Q: What is the target, and where does the binder sit?

A: It is a SpoOB alpha-helical domain-containing protein from Sporosarcina, possibly just one domain of it. The site is mostly helical, a nonpolar surface with charged residues around it.

Q: The target sequence is: MGMGNNKITTAQALKFARHDFLNELQLVLLYIDLDKLPEAKQKILETTDRMREVALLERLGLPAVEIWLTTFDWLYGAFSKTMTCTIASGIREADDTEVAKYLERLFSEMEKTLDPTSEYETQIDVQASVAGWSITIVVLAPLKKVFPEPIEFENFTVKETISQNQWTFTISGQ

The starting design, a 63-residue minibinder with two helices, is: MKISIRFIRKFRRRLEILLHQLFDFVKDNNSGSSSDVNKLRKLIKKYLIAPDEIEDEFYELLR

In silico complex, binder last:
């Protein structure tokens, strides 16, 4: 890939996912070789739980957003993601690609203002029910840039709260 | 560049299945069977040593 490319192909995404999975297996093998079977079991359980959480995104009904969330770690190396999902299956009234484009712009802009050699905790909570959906993103970073007032789109809204060491973004719609 | 959500989901489901198989082997080996531990080591090493062959198998499953 050329320098500065924030998008990846399906083939590249599969290679990244395979590489991450093989790294998990390497650690499991290390624990087995050290005769540390409880640690091997714990690592497998942790990996299984993370994969199960990501699989819940299939219920969201926003495939471009699902792709963005799934590929986040490969696109934004300065951000360490944890994610929780409470999702009822359904069809959402959002412009899926516009939500994903907003998220790409948001994190591209944050990358420009943050120290690329640091690691910033990023907590993402995805919720969806018959009443609506929301994605709440909390970034623990000393961000200096003040983003403009809430952005209104036809089918979703964005609310931003900035404190001294925390940015909270809530993207929501029907 | 266009990512296919269908292929990503199928690939992830395949990885989940393989991970569950590995967990079942490790869980059973708490009973002390060294043959089962060696089978698990062989399975893990197969995935580590031949990643392109594993990827080809996953692409065939996605058809």
């Amino acid at each position: 890939m050329g320098m500065g490319n924030n998008k990846i192909t399906t083939a590249q995404a599969l290679k990244f996912a395979r590489h991450d999975f093989l790294n998990e297996l390497q650690l499991v093998l290390l624990y087995i070789d050290l005769d540390k079977l409880p640690e091997a079991k714990q690592k497998i359980l942790e990996t299984t739980d993370r994969m199960r959480e990501v699989a819940l995104l299939e219920r969201l009904g926003l495939p471009a957003v699902e792709i963005w969330l799934t590929t986040f770690d490969w696109l934004y190396g300065a951000f360490s993601k944890t994610m929780t999902c409470t999702i009822a299956s359904g069809i959402r009234e959002a412009d899926d690609t516009e939500v994903a484009k907003y998220l790409e712009r948001l994190f591209s802009e944050m990358e420009k203002t943050l120290d690329p050699t640091s690691e910033y905790e990023t907590q993402i909570d995805v919720q969806a029910s018959v009443a609506g959906w929301s994605i709440t993103i909390v970034v623990l970073a000393p961000l200096k840039k003040v983003f403009p007032e809430p952005i209104e789109f036809e089918n979703f809204t964005v609310k931003e709260t900035i404190s001294q060491n925390q940015w909270t973004f809530t993207i929501s719609g029907q | 560049m266009k990512i296919s959500i269908r292929f990503i989901r199928k690939f992830r489901r395949r990885l989940e299945i393989l991970l569950h198989q590995l967990f079942d082997f490790v869980k059973d080996n708490n009973s002390g069977s060294s043959s089962d531990v060696n089978k698990l080591r062989k399975l893990i090493k197969k995935y580590l040593i031949a990643p392109d062959e594993i990827e080809d198998e996953f692409y065939e499953l996605l058809r």

What evidence do we have?

A: All structures and binding outcomes here come from computation, and none is measured.

Q: The binder's Met1 grazes the target's Ile8 and Thr9. What does Met1 to His do?

A: The mutant comes out level with the starting design in the prediction. His1 makes no lasting contact, so this tip probably contributes little.

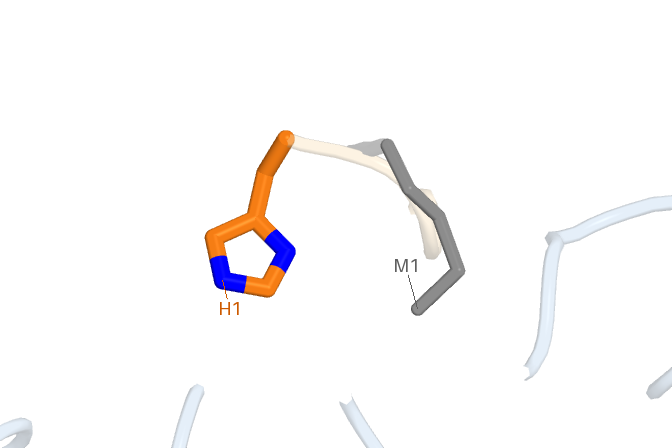
Met1 to His, with the old binder laid onto the new pose: old side chains are gray, new ones orange and target residues blue, though none is near enough to draw here. Dashes in these pictures mark polar contacts in a single prediction; the discussion ignores those that don't recur across predictions.

Q: Phe11 rests against the target's Leu14, Ala17 and Arg18. What about Phe11 to Trp?

A: It is computed to be neutral. Trp keeps the same partners, so the larger ring seems to fit without adding anything.

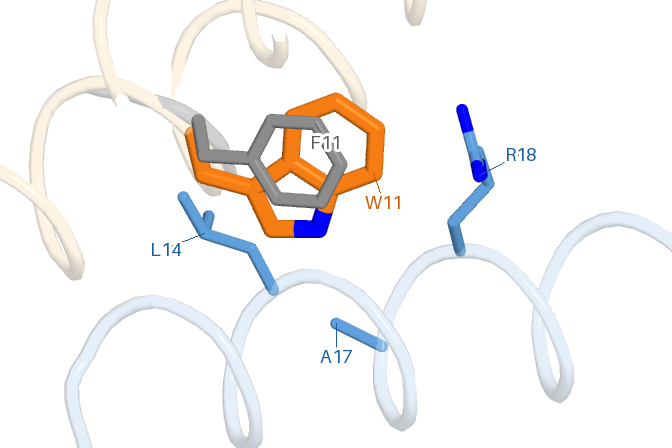
Phe11 to Trp, with the target's Leu14, Ala17 and Arg18.

Q: Ile3, in the opening loop, lies against the target's Ile8, Thr9 and Ile67. How does Ile3 to Tyr fare?

A: It comes out behind in the prediction, with no reliable placement on the target. A long ring with a hydroxyl may not suit this spot.

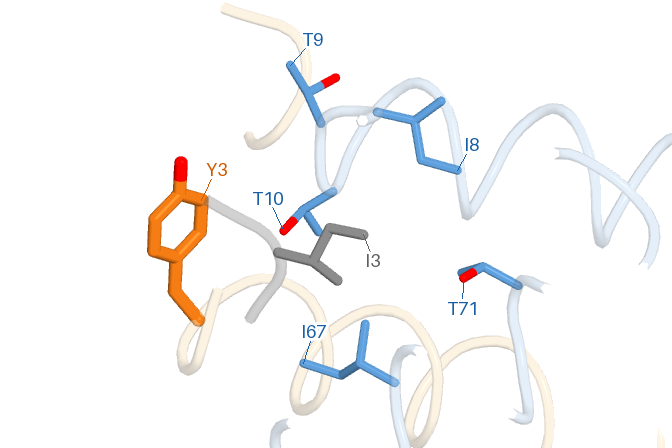
Ile3 to Tyr, laid onto the earlier pose, near the target's Ile8, Thr9 and Ile67.

Q: Arg13 forms a salt bridge with the target's Glu58. And Arg13 to Lys?

A: The prediction is about unchanged. Lys13 holds no steady contact, suggesting that this bridge is dispensable.

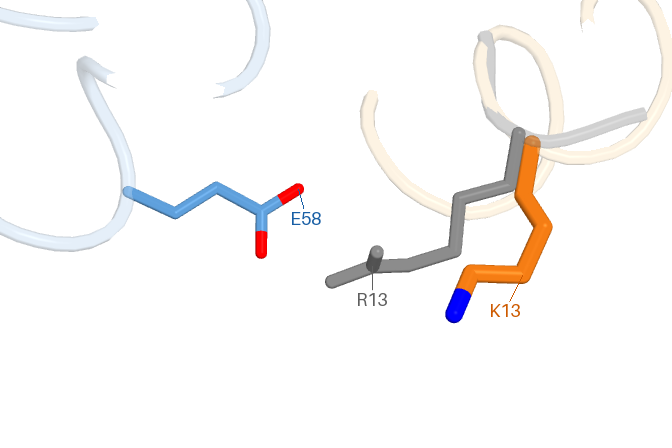
Arg13 to Lys, with the target's Glu58.

Q: Arg9 leans on the target's Glu58 and forms a salt bridge with Glu66. What happens with Arg9 to Lys?

A: This is computed to be unfavorable, and the binder's position becomes uncertain. Lys keeps the charge, so Arg's reach and broad hydrogen-bonding group may matter.

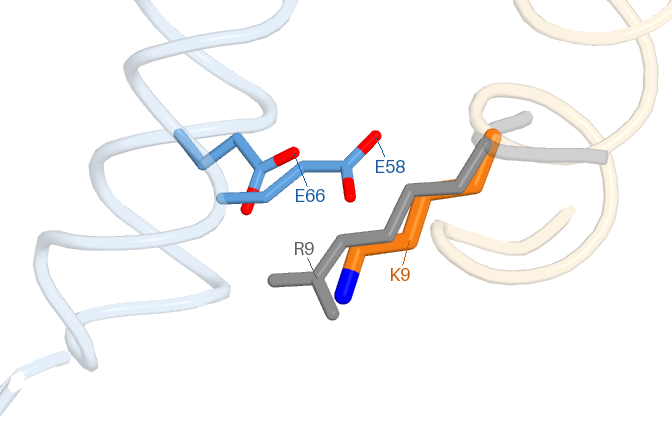
Arg9 to Lys, laid onto the earlier pose, with the target's Glu58 and Glu66.

Q: Lys2 makes a backbone hydrogen bond to the target's Thr10. What of Lys2 to Asn?

A: The mutant comes out even in the prediction. Asn2 only brushes Thr10, so that bond appears to matter little.

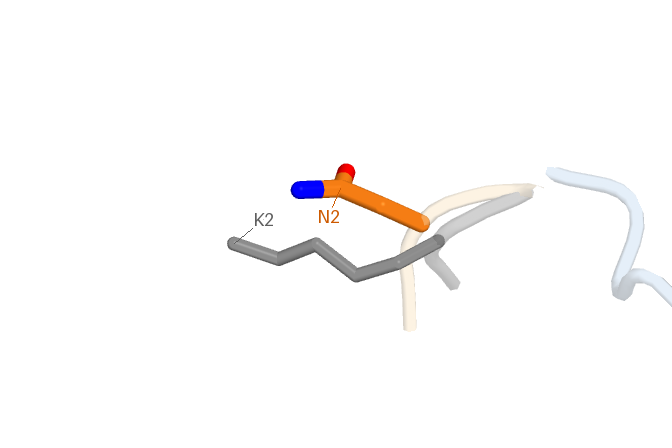
Lys2 to Asn, with no target residue near enough to draw.

Q: In the second helix, Lys45 lies on the target's Leu29. How about Lys45 to Arg?

A: It is computed to be neutral. Arg also lies on Leu29, probably because both residues offer a long hydrocarbon stem.

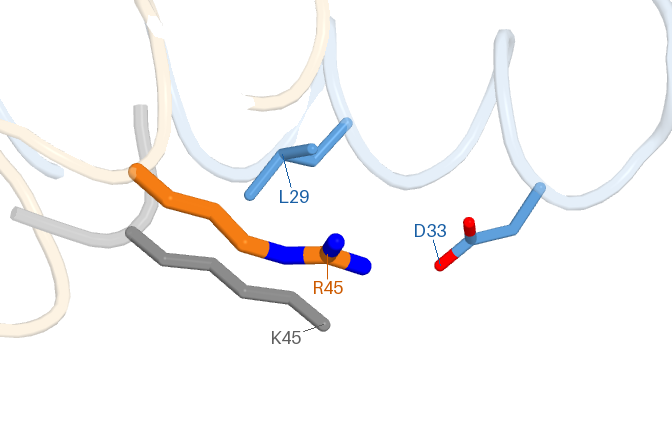
Lys45 to Arg, with the target's Leu29 and Asp33.

Q: Leu19, in the first helix, touches the target's Phe21 and Thr47. What does Leu19 to Phe do?

A: The prediction hardly moves. The ring adds the target's Leu25 and Met51, while the binder's Leu15 loses Met51 and its Phe23 trades Ile44 for Thr48. Gains and losses may cancel.

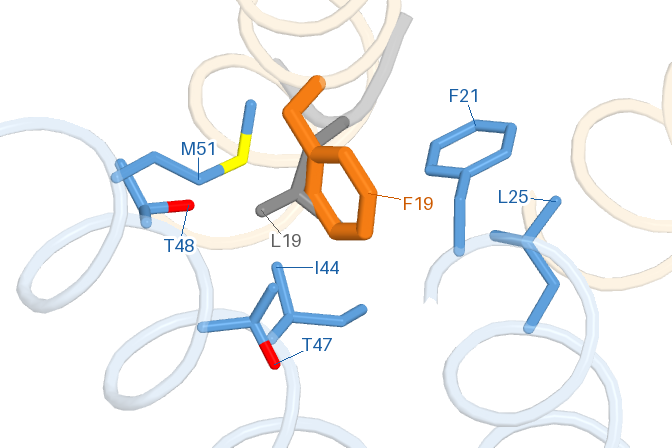
Leu19 to Phe, with the target's Phe21, Leu25, Thr47 and Met51.

Q: Back to Arg9, beside the target's Glu58 and Glu66. What about Arg9 to Ile?

A: The mutant comes out behind in the prediction, without a trustworthy pose. Ile cannot form a salt bridge, and together with the Lys result this suggests a need for Arg itself.

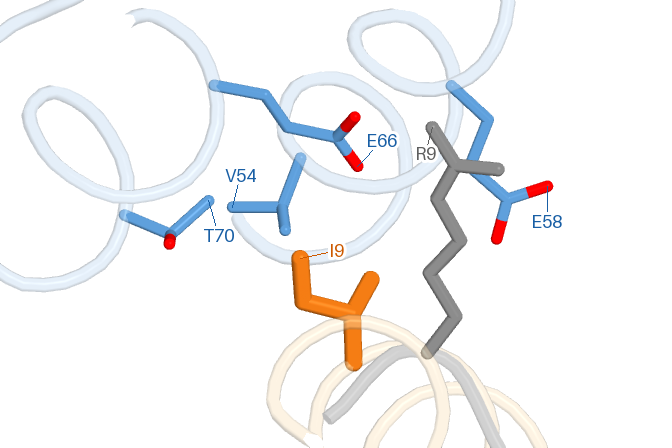
Arg9 to Ile, near the target's Val54, Glu58, Glu66 and Thr70.

Q: Leu19 again, against the target's Phe21 and Thr47. And Leu19 to Met?

A: It is computed to be favorable and becomes the running best. Met keeps both partners and adds the target's Ile44, Thr48 and Met51, though the binder's Leu15 again loses Met51. A flexible, unbranched chain may fill this hollow better than branched Leu or rigid Phe.

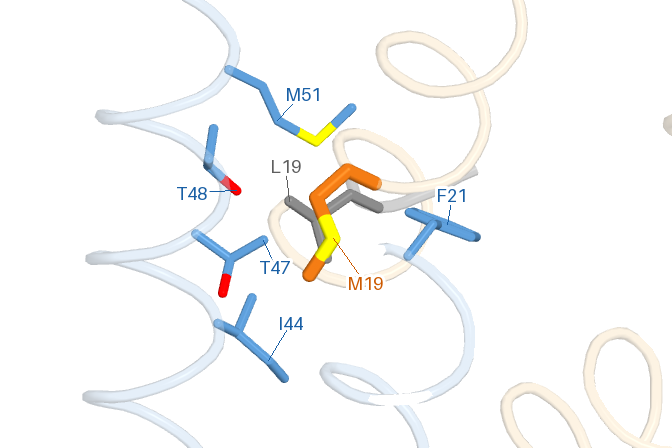
Leu19 to Met, with the target's Phe21, Ile44, Thr47, Thr48 and Met51.

Q: With Met19 in place, what does Ile3 to Asn do beside the target's Ile8, Thr9 and Ile67?

A: It falls behind the running best in the prediction, and the pose is uncertain. Since Tyr also loses ground, this spot probably prefers a compact, nonpolar side chain.

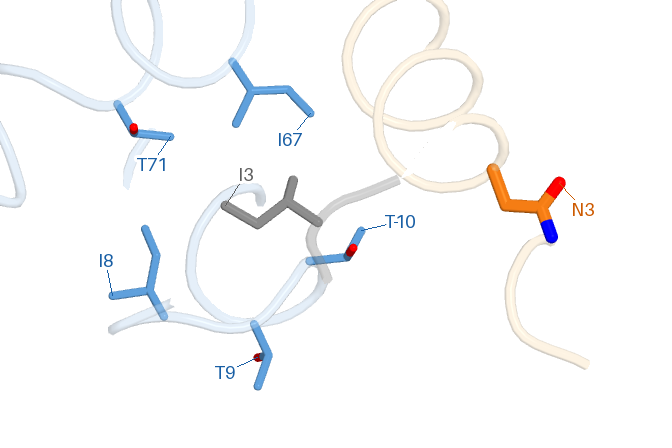
Ile3 to Asn, laid onto the earlier pose, near the target's Ile8, Thr9 and Ile67.

Q: Asp52, in the second helix, forms a salt bridge with the target's Arg18. How does Asp52 to Lys fare?

A: It comes out far ahead in the prediction and joins Met19 in the running best. The bridge is gone, and Lys52 lies against Arg18. The binder's Glu55 and Phe58 gain the target's Leu14, and its Ile8 gains Ala13, while some other contacts lapse. The helix may settle differently, but the contacts do not explain so large a gain from pairing like charges.

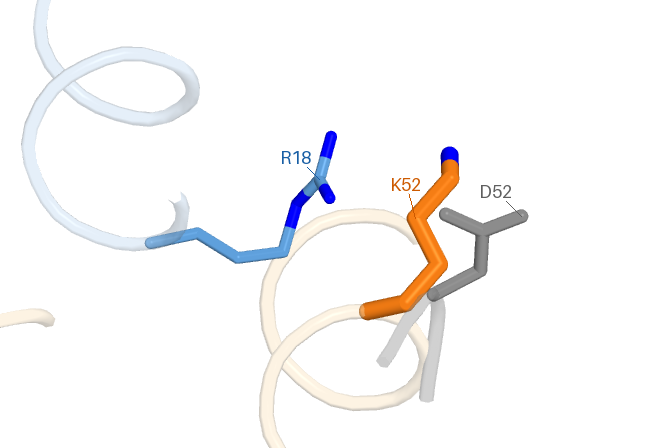
Asp52 to Lys, with the target's Arg18.

Q: Leu22 only skims the target's Leu25 and Ile44. What about Leu22 to Phe?

A: This is computed to be strongly unfavorable. Phe meets both more fully, but the binder's Ser4 loses its backbone hydrogen bond to Thr10, its Ile8 leaves Ala13 and its Phe11 leaves Leu14. Despite new contacts near the binder's opening loop, the ring may lever the first helix out of place.

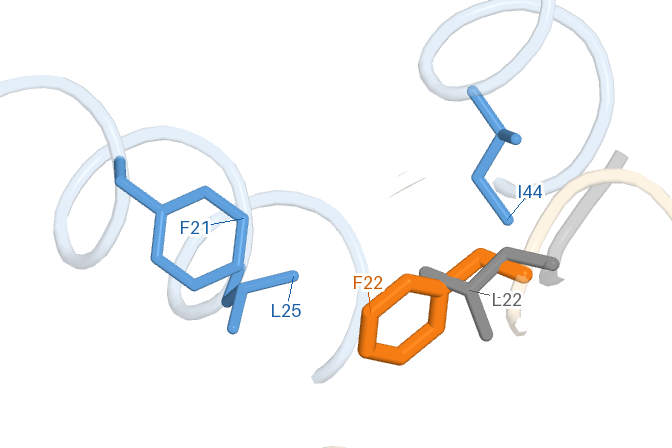
Leu22 to Phe, with the target's Phe21, Leu25 and Ile44.

Q: In the running best, Arg12 touches the target's Val54 and forms salt bridges with Glu58 and Glu66. And Arg12 to Leu?

A: The mutant comes out level in the prediction. Leu only grazes the target's Ala17, Met51, Val54 and Thr70. The binder's Arg9 and Arg13 may serve the glutamates well enough.

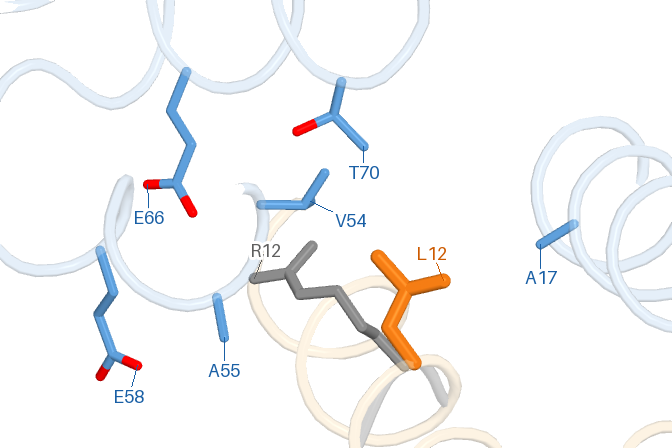
Arg12 to Leu, with the target's Val54, Glu58, Glu66 and Thr70.

Q: Asn30, in the loop between the helices, now just brushes the target's Lys41. What of Asn30 to Ser?

A: It is computed to be neutral. Ser30 makes a backbone hydrogen bond to Lys41, which probably counts for little in an exposed loop.

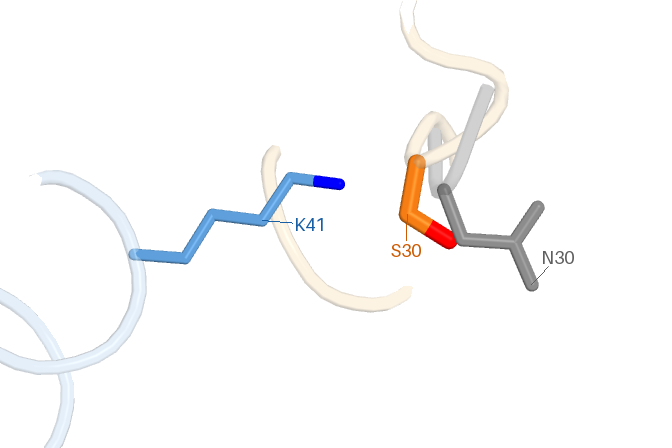
Asn30 to Ser, with the target's Lys41.

Q: Glu16 rests on the target's Met51. What happens with Glu16 to Thr?

A: The prediction stays about the same. The shorter Thr hardly reaches Met51, while the binder's His20 gains a hydrogen bond to the target's Arg52, perhaps compensating.

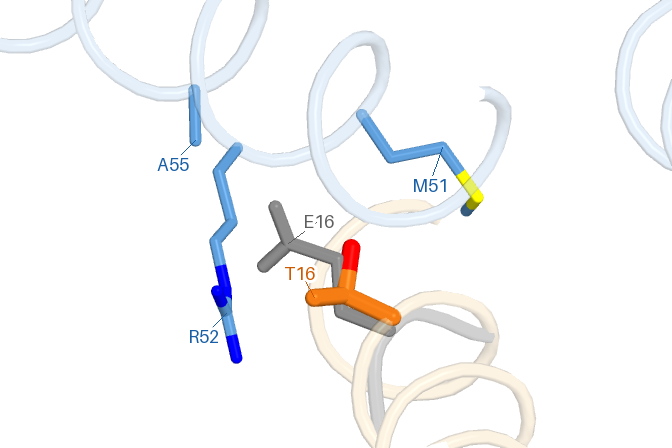
Glu16 to Thr, with the target's Met51, Arg52 and Ala55.

Q: Take Arg12 again, with its target partners Val54, Glu58 and Glu66. What does Arg12 to Ser do?

A: It too is computed to be neutral. Ser has only a faint contact with the target's Met51. As with Leu, these bridges seem optional.

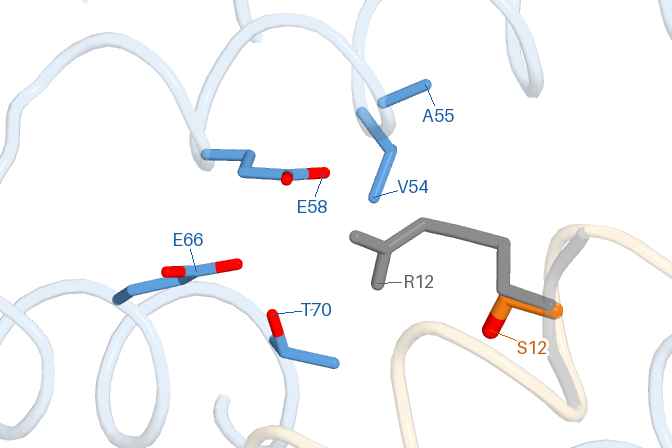
Arg12 to Ser, with the target's Val54, Glu58 and Glu66.

Q: Which design is best overall?

A: The one carrying Leu19 to Met and Asp52 to Lys. It comes out far ahead of the start in the prediction, with a confidently modelled interface.

Its sequence is: MKISIRFIRKFRRRLEILMHQLFDFVKDNNSGSSSDVNKLRKLIKKYLIAPKEIEDEFYELLR

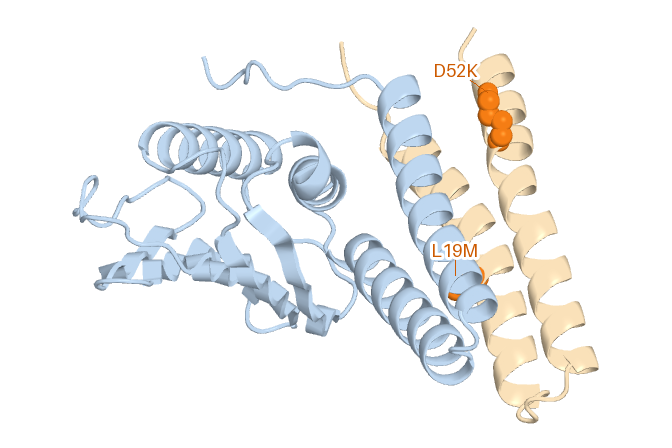
The final complex, with the target pale blue, the binder pale orange and the substituted side chains as orange spheres.

Q: What does this target want from a binder?

A: The predictions favor nonpolar side chains along its helices. Flexible Met at binder position 19 reaches the target's Phe21, Leu25, Ile44, Thr47, Thr48 and Met51, and either Phe or Trp at position 11 covers Leu14, Ala17 and Arg18. The binder's Leu15, Leu18, Phe23, Leu40, Ile44 and Leu48 extend this surface, though no substitution tests them.

They also favor compact Ile at binder position 3, against the target's Ile8 and Ile67, and Arg at position 9, beside Glu58 and Glu66. At position 52 they prefer Lys to Asp, with the binder's Glu55 still forming a salt bridge to the target's Arg18. Binder positions 1, 2, 12, 13, 16, 30 and 45 tolerate the substitutions tried.

The predictions argue against Tyr or Asn at position 3, Lys or Ile at 9, and especially bulky Phe at 22. Neither a salt bridge nor closer packing guarantees stronger predicted binding.